The target was a KTSC domain-containing protein from an unclassified Mesorhizobium.

Target sequence: MPSTAIRNTHYDPSTKILSVWFVPSGARYDYEEVEPETYAAFRAAFSKGQFFNEFVRDRYRFQLVEEGRPRATGF

Starting antibody Fv, numbered sequentially along each chain: VH: QVQLVQSGAEVKKPGASVKVSCKASGYTFTNYLIHWVRQAPGQGLEWVGWIDDDPDLRFYAQKFRGRVTMTRDTSISTAYMELSRLRSDDTAVYYCARQDNRFLDVKIDEVPWGRGTLVTVSS VL: QAVLTQPPSVSGAPGQRVTISCTGSSSNNGRPNFVHWYQQLPGTAPKLLIYENSNRPSGVPDRFSGSKSGTSASLAITGLQAEDEADYYCQSSYIKDTLYVFGGGTQLTVL

Structure prediction before any mutation:
Amino acid sequence: MPSTAIRNTHYDPSTKILSVWFVPSGARYDYEEVEPETYAAFRAAFSKGQFFNEFVRDRYRFQLVEEGRPRATGF
Amino acid sequence: QVQLVQSGAEVKKPGASVKVSCKASGYTFTNYLIHWVRQAPGQGLEWVGWIDDDPDLRFYAQKFRGRVTMTRDTSISTAYMELSRLRSDDTAVYYCARQDNRFLDVKIDEVPWGRGTLVTVSS
Amino acid sequence: QAVLTQPPSVSGAPGQRVTISCTGSSSNNGRPNFVHWYQQLPGTAPKLLIYENSNRPSGVPDRFSGSKSGTSASLAITGLQAEDEADYYCQSSYIKDTLYVFGGGTQLTVL
């Protein structure tokens, strides 16, 4: 099973901030000083959750930006 | 099924430029990555680069930096690769491939590839 | 420079098992991350056969399998069939450099 479930991402190359929204809560974390090459590798991975866990989660300073809320039913 | 329709074969002289197109048919994705891969006659596969639509990023293999430009028009689901200052060793079939980058944990069904565009560079 | 080495050719009889190796050079600045495999039938575009070491896309038969150990990856084809005659390429990305590298390709002949 995936080790981290990601709903969505956004990358701003001018600020080098990678924003990641996690399921199920929708919590948003902003990872700082992420080089475009790292984002490019992340973007091209088929398993984004595994890439995140191996190469992003513990490698960058981050800020919790939005706590998120439990999303009720999706199905 | 998604199909990628590429522009037709091109014959060019050394020093010229070529622009190859790759259009998605069937349906469009708003979150996809277009890879460009070439194959010289009788040779293996060589990655040229990719273009992303969100954010607007382009990555080129070092061999092609300064000579390749990748662009896209998302309103018509079309990606372009332009290669300038052509040389005879740029003769190849140029393929596009589209990677779906939605963040759903689903099994990959297929990575669509175009049928290729032969670019011949000869004097 | 990142290099993926494959045997230039392999062969097998119908029904047999063949394997194709893909080895990363230890002299590179990094090891390959995930290894993917592509099948290219004559005159056609490549087709993704195995992604991220061992996963099969929908529609790829389970007689195709992939594995990875250290700097080496392997594609296995069991129950070899005449239509498996094709070129096979491994491919990887190196996280540090975001480079996509294809192996040199392996021509599979079915005897």

All structures and binding effects described here were predicted by a model, and none is an experimental finding.

With light Thr98Tyr and light Tyr100Trp, both in CDR-L3, the antibody was predicted to bind about as tightly as the starting design, which remained the parent. Light Thr98 had rested against target Glu37, whereas the tyrosine found no steady partner. Light position 100 only grazed target Ala44 with either ring, and heavy Asn101 lost its hydrogen bond to the target Arg43 backbone. The larger aromatics added no packing.

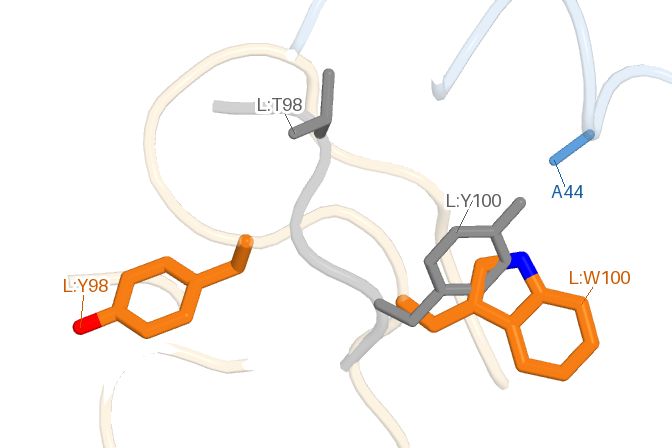
Light Thr98Tyr and Tyr100Trp near target Ala44, with the parent laid onto the new pose, old side chains in gray, new ones in orange and target residues in blue. These views use one predicted model apiece and draw its polar contacts as dashes; the text goes by what most predictions agree on, which may be fewer bonds.

The complex bearing heavy Leu33Arg in CDR-H1 and heavy Asp52Trp in CDR-H2 was predicted to be far looser than the parent's. Heavy Leu33 had packed against target Ala44, and heavy Asp52 had formed a salt bridge with target Arg43. The mutant could not be placed reliably, but removing the acid and adding a positive charge near that target arginine was plausibly a poor match.

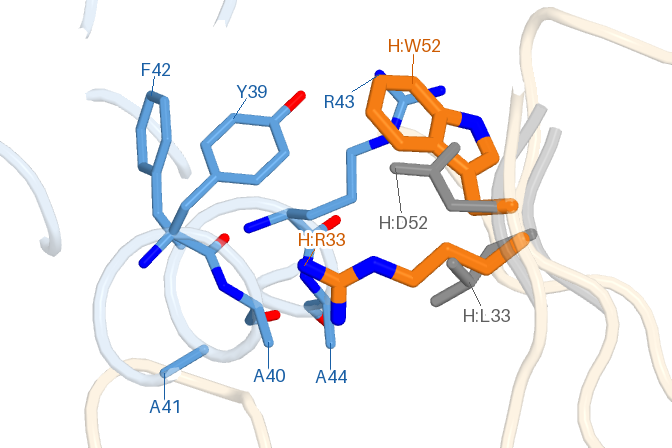
Heavy Leu33Arg and Asp52Trp laid onto the parent's pose beside target Tyr39 through Ala44.

The mutant with heavy Ile108Val in CDR-H3 and light Asn33Met in CDR-L1 bound better in the model and became the parent. Heavy position 108 kept its contact with target Phe46. Light Asn33 had touched only target Phe55, while methionine also reached Thr38 and Phe51, suggesting that a flexible nonpolar chain suited this aromatic patch. Elsewhere, heavy Trp50 and the heavy Asp54 backbone picked up target Arg43, and light Ile95 lost target Phe51. Neither mutation was tested alone.

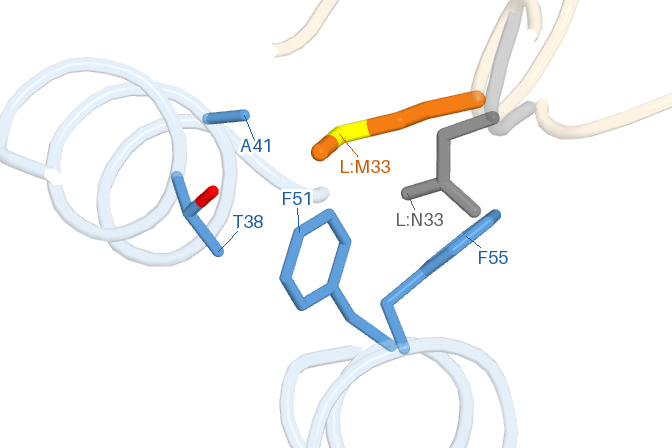
Light Asn33Met among target Thr38, Ala41, Phe51 and Phe55, with the previous parent laid onto the new pose.

Applied to this parent, heavy Leu33Val and the CDR-H3 mutation heavy Leu104Asp were predicted to be detrimental and were dropped. The shorter valine gave up the packing on target Ala44 and only brushed Arg43. Heavy Leu104 had lightly touched target Phe46, and the aspartate held no lasting contact. New contacts from heavy Pro55 to target Tyr39 and heavy Phe59 to target Glu37 apparently did not make up for replacing the leucines.

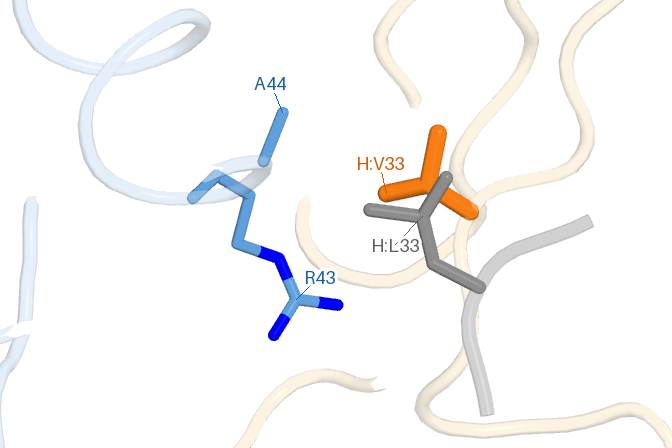
Heavy Leu33Val beside target Arg43 and Ala44.

Following light Tyr51Lys in the framework and light Glu52Ala in CDR-L2, the antibody was expected to bind far less tightly, and the parent was kept. Both original residues had lain against target Phe46, and light Glu52 had also hydrogen bonded to the backbone of target Phe46 and Ser47. No trustworthy pose emerged for the mutant. An alanine side chain cannot make those bonds and lysine offers no aromatic face, so either change could have loosened the hold on this target loop.

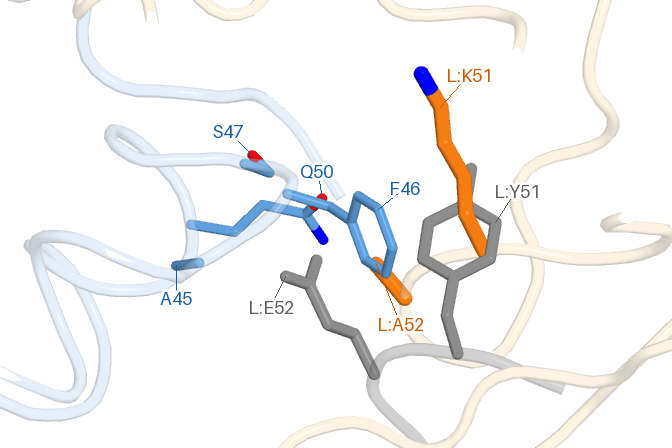
Light Tyr51Lys and Glu52Ala with target Ala45, Phe46, Ser47 and Gln50.

The complex carrying heavy Trp50Glu in CDR-H2 and light Arg31Tyr in CDR-L1 was computed to be about as tight as the parent's, and neither mutation was retained. Heavy Trp50 had covered target Ala40 and Arg43, while glutamate scarcely reached Ala40. Light Arg31 had sat near the like charge of target Arg59, and tyrosine instead packed against it and formed a hydrogen bond. Among other shifts, heavy Asp53 gained a salt bridge to target Arg43 and light His36 left target Phe46. Gains and losses may have cancelled.

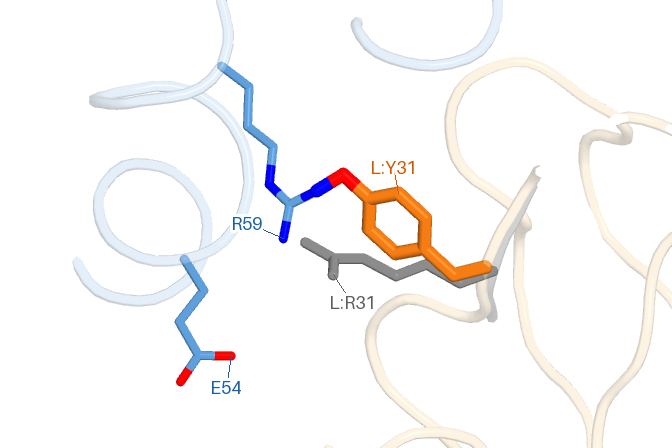
Light Arg31Tyr beside target Glu54 and Arg59.

The CDR-H3 mutant with heavy Asn101Ser and heavy Phe103Leu bound about equally in the model, so the parent stood. Serine lost the asparagine's hydrogen bond to target Lys48, remaining only in faint contact with it and Arg43. Heavy Phe103 had lain across target Ile6, Thr9 and Lys48, whereas leucine settled on Asn8. The contacts did not explain why these losses carried no clear cost.

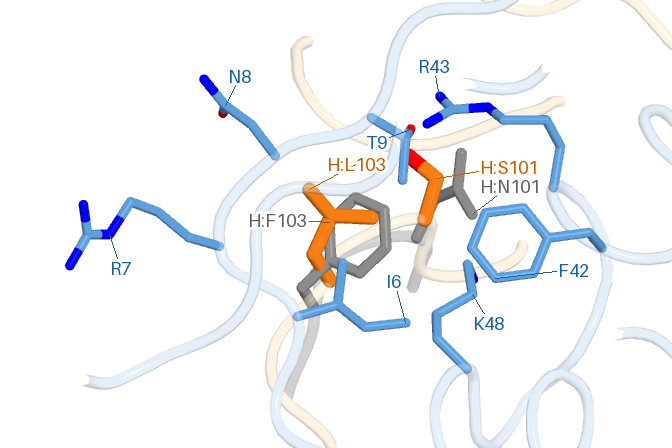
Heavy Asn101Ser and Phe103Leu near target Ile6, Asn8, Thr9, Arg43 and Lys48.

Heavy Phe103Leu combined with light Met33Leu was predicted to be beneficial, and this mutant became the parent. Heavy Leu103 exchanged the ring's contacts with target Ile6 and Thr9 for Asn8, this time keeping Lys48. Light Leu33 held target Phe51 and Phe55 but let go of Thr38. Light Arg31 also gained a hydrogen bond to target Tyr60, and light Ile95 reached target Glu37. The difference from the preceding mutant could have come from keeping heavy Asn101, from the light leucine, or from both.

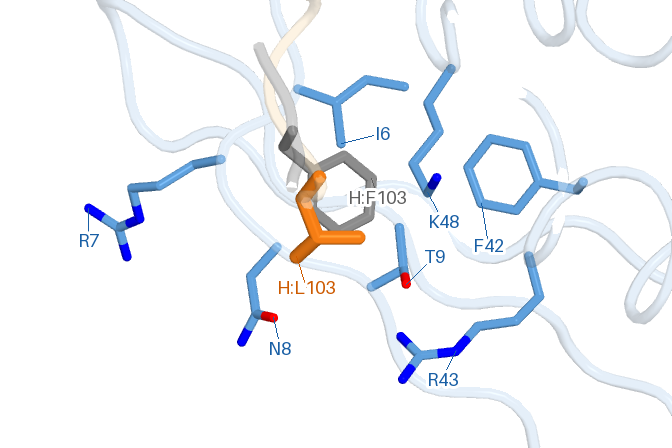
Heavy Phe103Leu among target Ile6, Asn8, Thr9 and Lys48.

After light Tyr51Ile and light Glu52Gln, the antibody was predicted to bind much less tightly, and both were discarded. Local contacts gave little explanation: isoleucine still met target Phe46, and glutamine kept the backbone bonds to target Phe46 and Ser47 while adding a bond to Gln50. Farther away, heavy Leu103 lost target Asn8 and Lys48, and heavy Val111 lost target Phe46. The tyrosine ring or the glutamate's charge may have helped seat the wider interface.

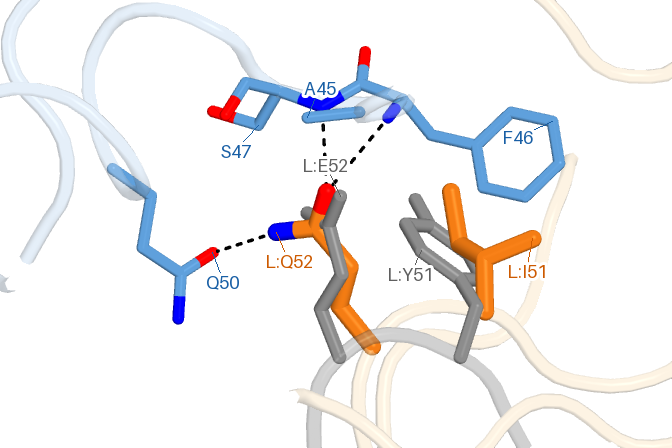
Light Tyr51Ile and Glu52Gln beside target Phe46, Ser47 and Gln50.

The modelled complex with light Asn55Lys in CDR-L2 and light Ile95Leu in CDR-L3 was looser than the parent's, and the pair was set aside. Light Asn55 had hardly touched target Gln50, whereas lysine hydrogen bonded to it and to Ser47. At light position 95, packing moved from target Glu37 to Thr38. Light Arg31 lost its bond to target Tyr60, and light Lys96 lost target Glu35. Those losses, or the altered branching at light position 95, may have outweighed the new bonds.

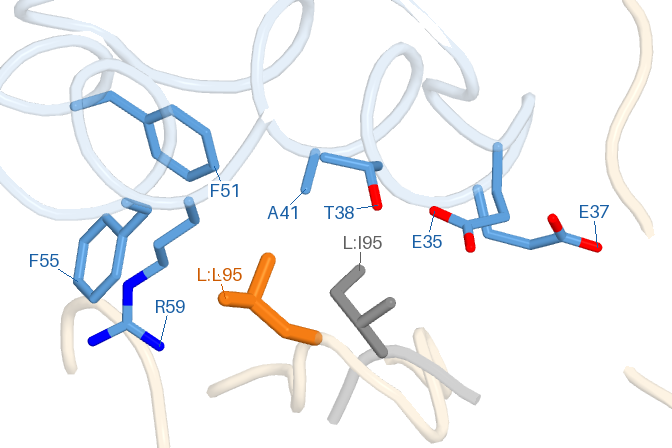
Light Ile95Leu among target Glu37, Thr38, Phe51 and Phe55.

The mutant pairing light Phe34Asn in CDR-L1 with light Tyr51Ile was predicted to bind far worse and was not kept. Light Phe34 had packed against target Gln50, Phe51 and Phe55, while the small polar asparagine merely skimmed Glu54. Isoleucine again maintained contact with target Phe46. Light Arg31 shifted from target Tyr60 to Glu54 and Phe55, and heavy Asp105 lost target Ser47 and Lys48. Lost aromatic packing was a plausible cause, though every mutant replacing light Tyr51 had also fared badly.

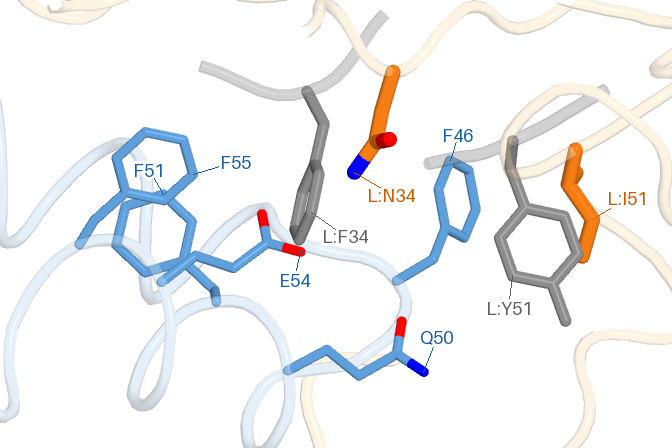
Light Phe34Asn and Tyr51Ile with target Phe46, Gln50, Phe51, Glu54 and Phe55.

In CDR-H3, heavy Arg102Gly and heavy Leu104Glu were predicted to be strongly detrimental, leaving the parent in place. The arginine had only grazed target Lys48, and the leucine had lacked a stable partner. Glycine formed a backbone-to-backbone hydrogen bond with target Lys48 and glutamate did so with target Ile6, so local contacts did not account for the drop. Glycine may have made the loop too flexible, or an acid may have been unsuitable at heavy position 104, as the aspartate mutant also hinted.

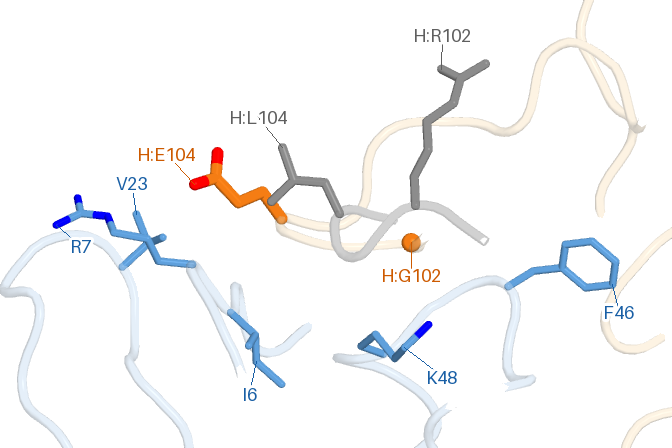
Heavy Arg102Gly and Leu104Glu near target Ile6, Arg7, Phe46 and Lys48.

Following heavy Phe59Lys in CDR-H2, heavy Asp105Arg in CDR-H3 and light Leu33Met, the antibody was expected to bind more tightly, and all three were carried forward. Lysine touched target Ala40 less than phenylalanine had. Heavy Asp105 had contacted target Ser47 and hydrogen bonded to Ser3 and the Lys48 and Gly49 backbone, whereas arginine had no settled partner. The restored light Met33 added target Ala41 to Phe51 and Phe55. Heavy Asp52 and Leu57 gained packing on target Arg43, and heavy Gln99 bonded to the target Ala45 backbone. The benefit may have been partly indirect and could not be assigned to one mutation.

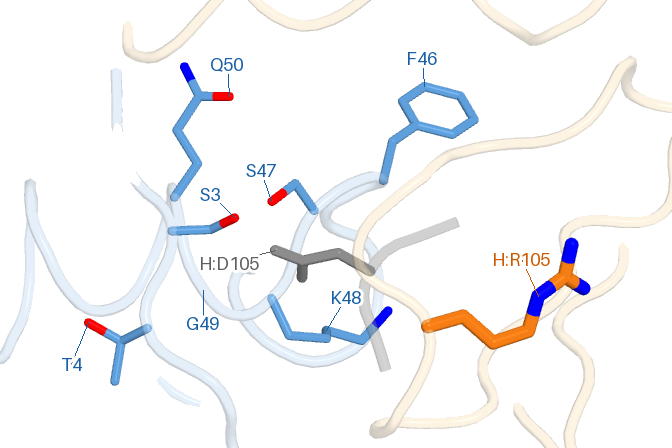
Heavy Asp105Arg near target Ser3, Ser47, Lys48 and Gly49.

The complex bearing heavy Asn101Thr, light Arg31Gly and light Ile95Val was computed to be far looser, and the parent was retained. Threonine lost the asparagine's hydrogen bonds to target Lys48 and the Arg43 backbone. Light Ile95 had packed against target Glu37, Thr38, Phe51 and Phe55, while valine only just reached the first two. Glycine removed the like charge near target Arg59 but made no steady contact. Any relief from repulsion was apparently too small to offset the other changes.

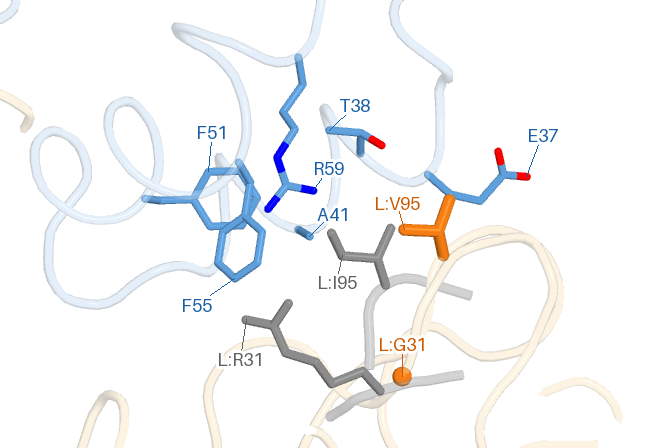
Light Ile95Val and Arg31Gly with target Glu37, Thr38, Phe51, Phe55 and Arg59.

The mutant with heavy Val108Lys and light Phe34Tyr was predicted to bind about equally and was not adopted. Lysine gave up the valine's contact with target Phe46, though heavy Val111 moved onto that ring. Tyrosine kept target Phe51 and Phe55 but lost Gln50, and CDR-H2 rearranged around target Arg43, losing the heavy Asp53 salt bridge. The retained aromatic ring and the substitute packing may explain the tolerance.

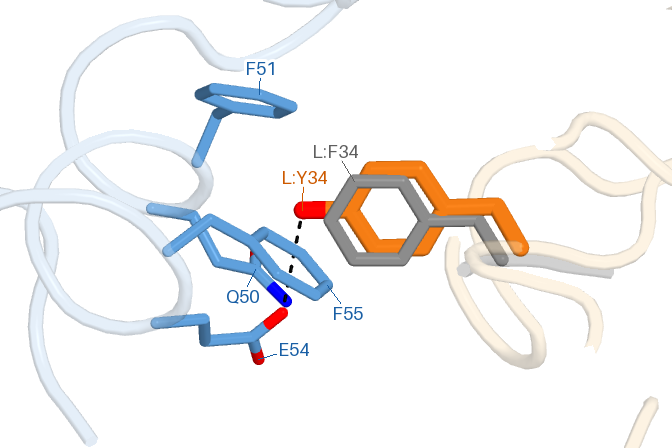
Light Phe34Tyr beside target Gln50, Phe51, Glu54 and Phe55.

The best design overall carried heavy Phe59Lys, Phe103Leu, Asp105Arg and Ile108Val with light Asn33Met. It was predicted to bind far better than the starting design, with a confidently modelled interface.

Its sequence: VH: QVQLVQSGAEVKKPGASVKVSCKASGYTFTNYLIHWVRQAPGQGLEWVGWIDDDPDLRKYAQKFRGRVTMTRDTSISTAYMELSRLRSDDTAVYYCARQDNRLLRVKVDEVPWGRGTLVTVSS VL: QAVLTQPPSVSGAPGQRVTISCTGSSSNNGRPMFVHWYQQLPGTAPKLLIYENSNRPSGVPDRFSGSKSGTSASLAITGLQAEDEADYYCQSSYIKDTLYVFGGGTQLTVL

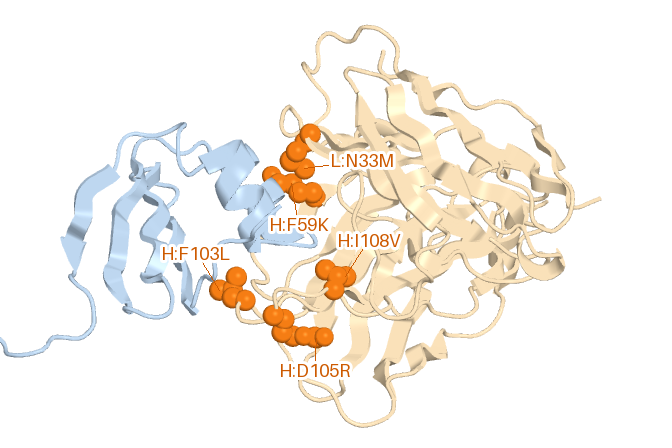
The whole final complex, with the target in pale blue, the antibody in pale orange and side chains that differ from the start as orange spheres.

Taken together, the predictions favored nonpolar cover for the target's phenylalanines, flanked by well-placed polar groups, although grouped mutations left each single-position preference an inference. Target Phe46 was best enclosed by light Tyr51, His36 and Leu48 and heavy Gln99 and Val108, with light Glu52 bonding to the loop's backbone. Target Phe51 and Phe55 favored methionine or leucine at light position 33, an aromatic ring at light 34 and isoleucine at light 95. Around target Arg43, Ala44 and Lys48, the preferred set was leucine at heavy 33, an acid at heavy 52 and a hydrogen-bonding asparagine at heavy 101, though serine was tolerated there once.

The predictions went against mutants that replaced light Tyr51 or Glu52, made light 34 small and polar, exchanged light Ile95 even for a close relative, or disturbed heavy Leu33 and Asp52. They also disfavored those with an acid at heavy 104 or glycine at heavy 102. Extra hydrogen bonds alone were no reliable sign of tighter predicted binding.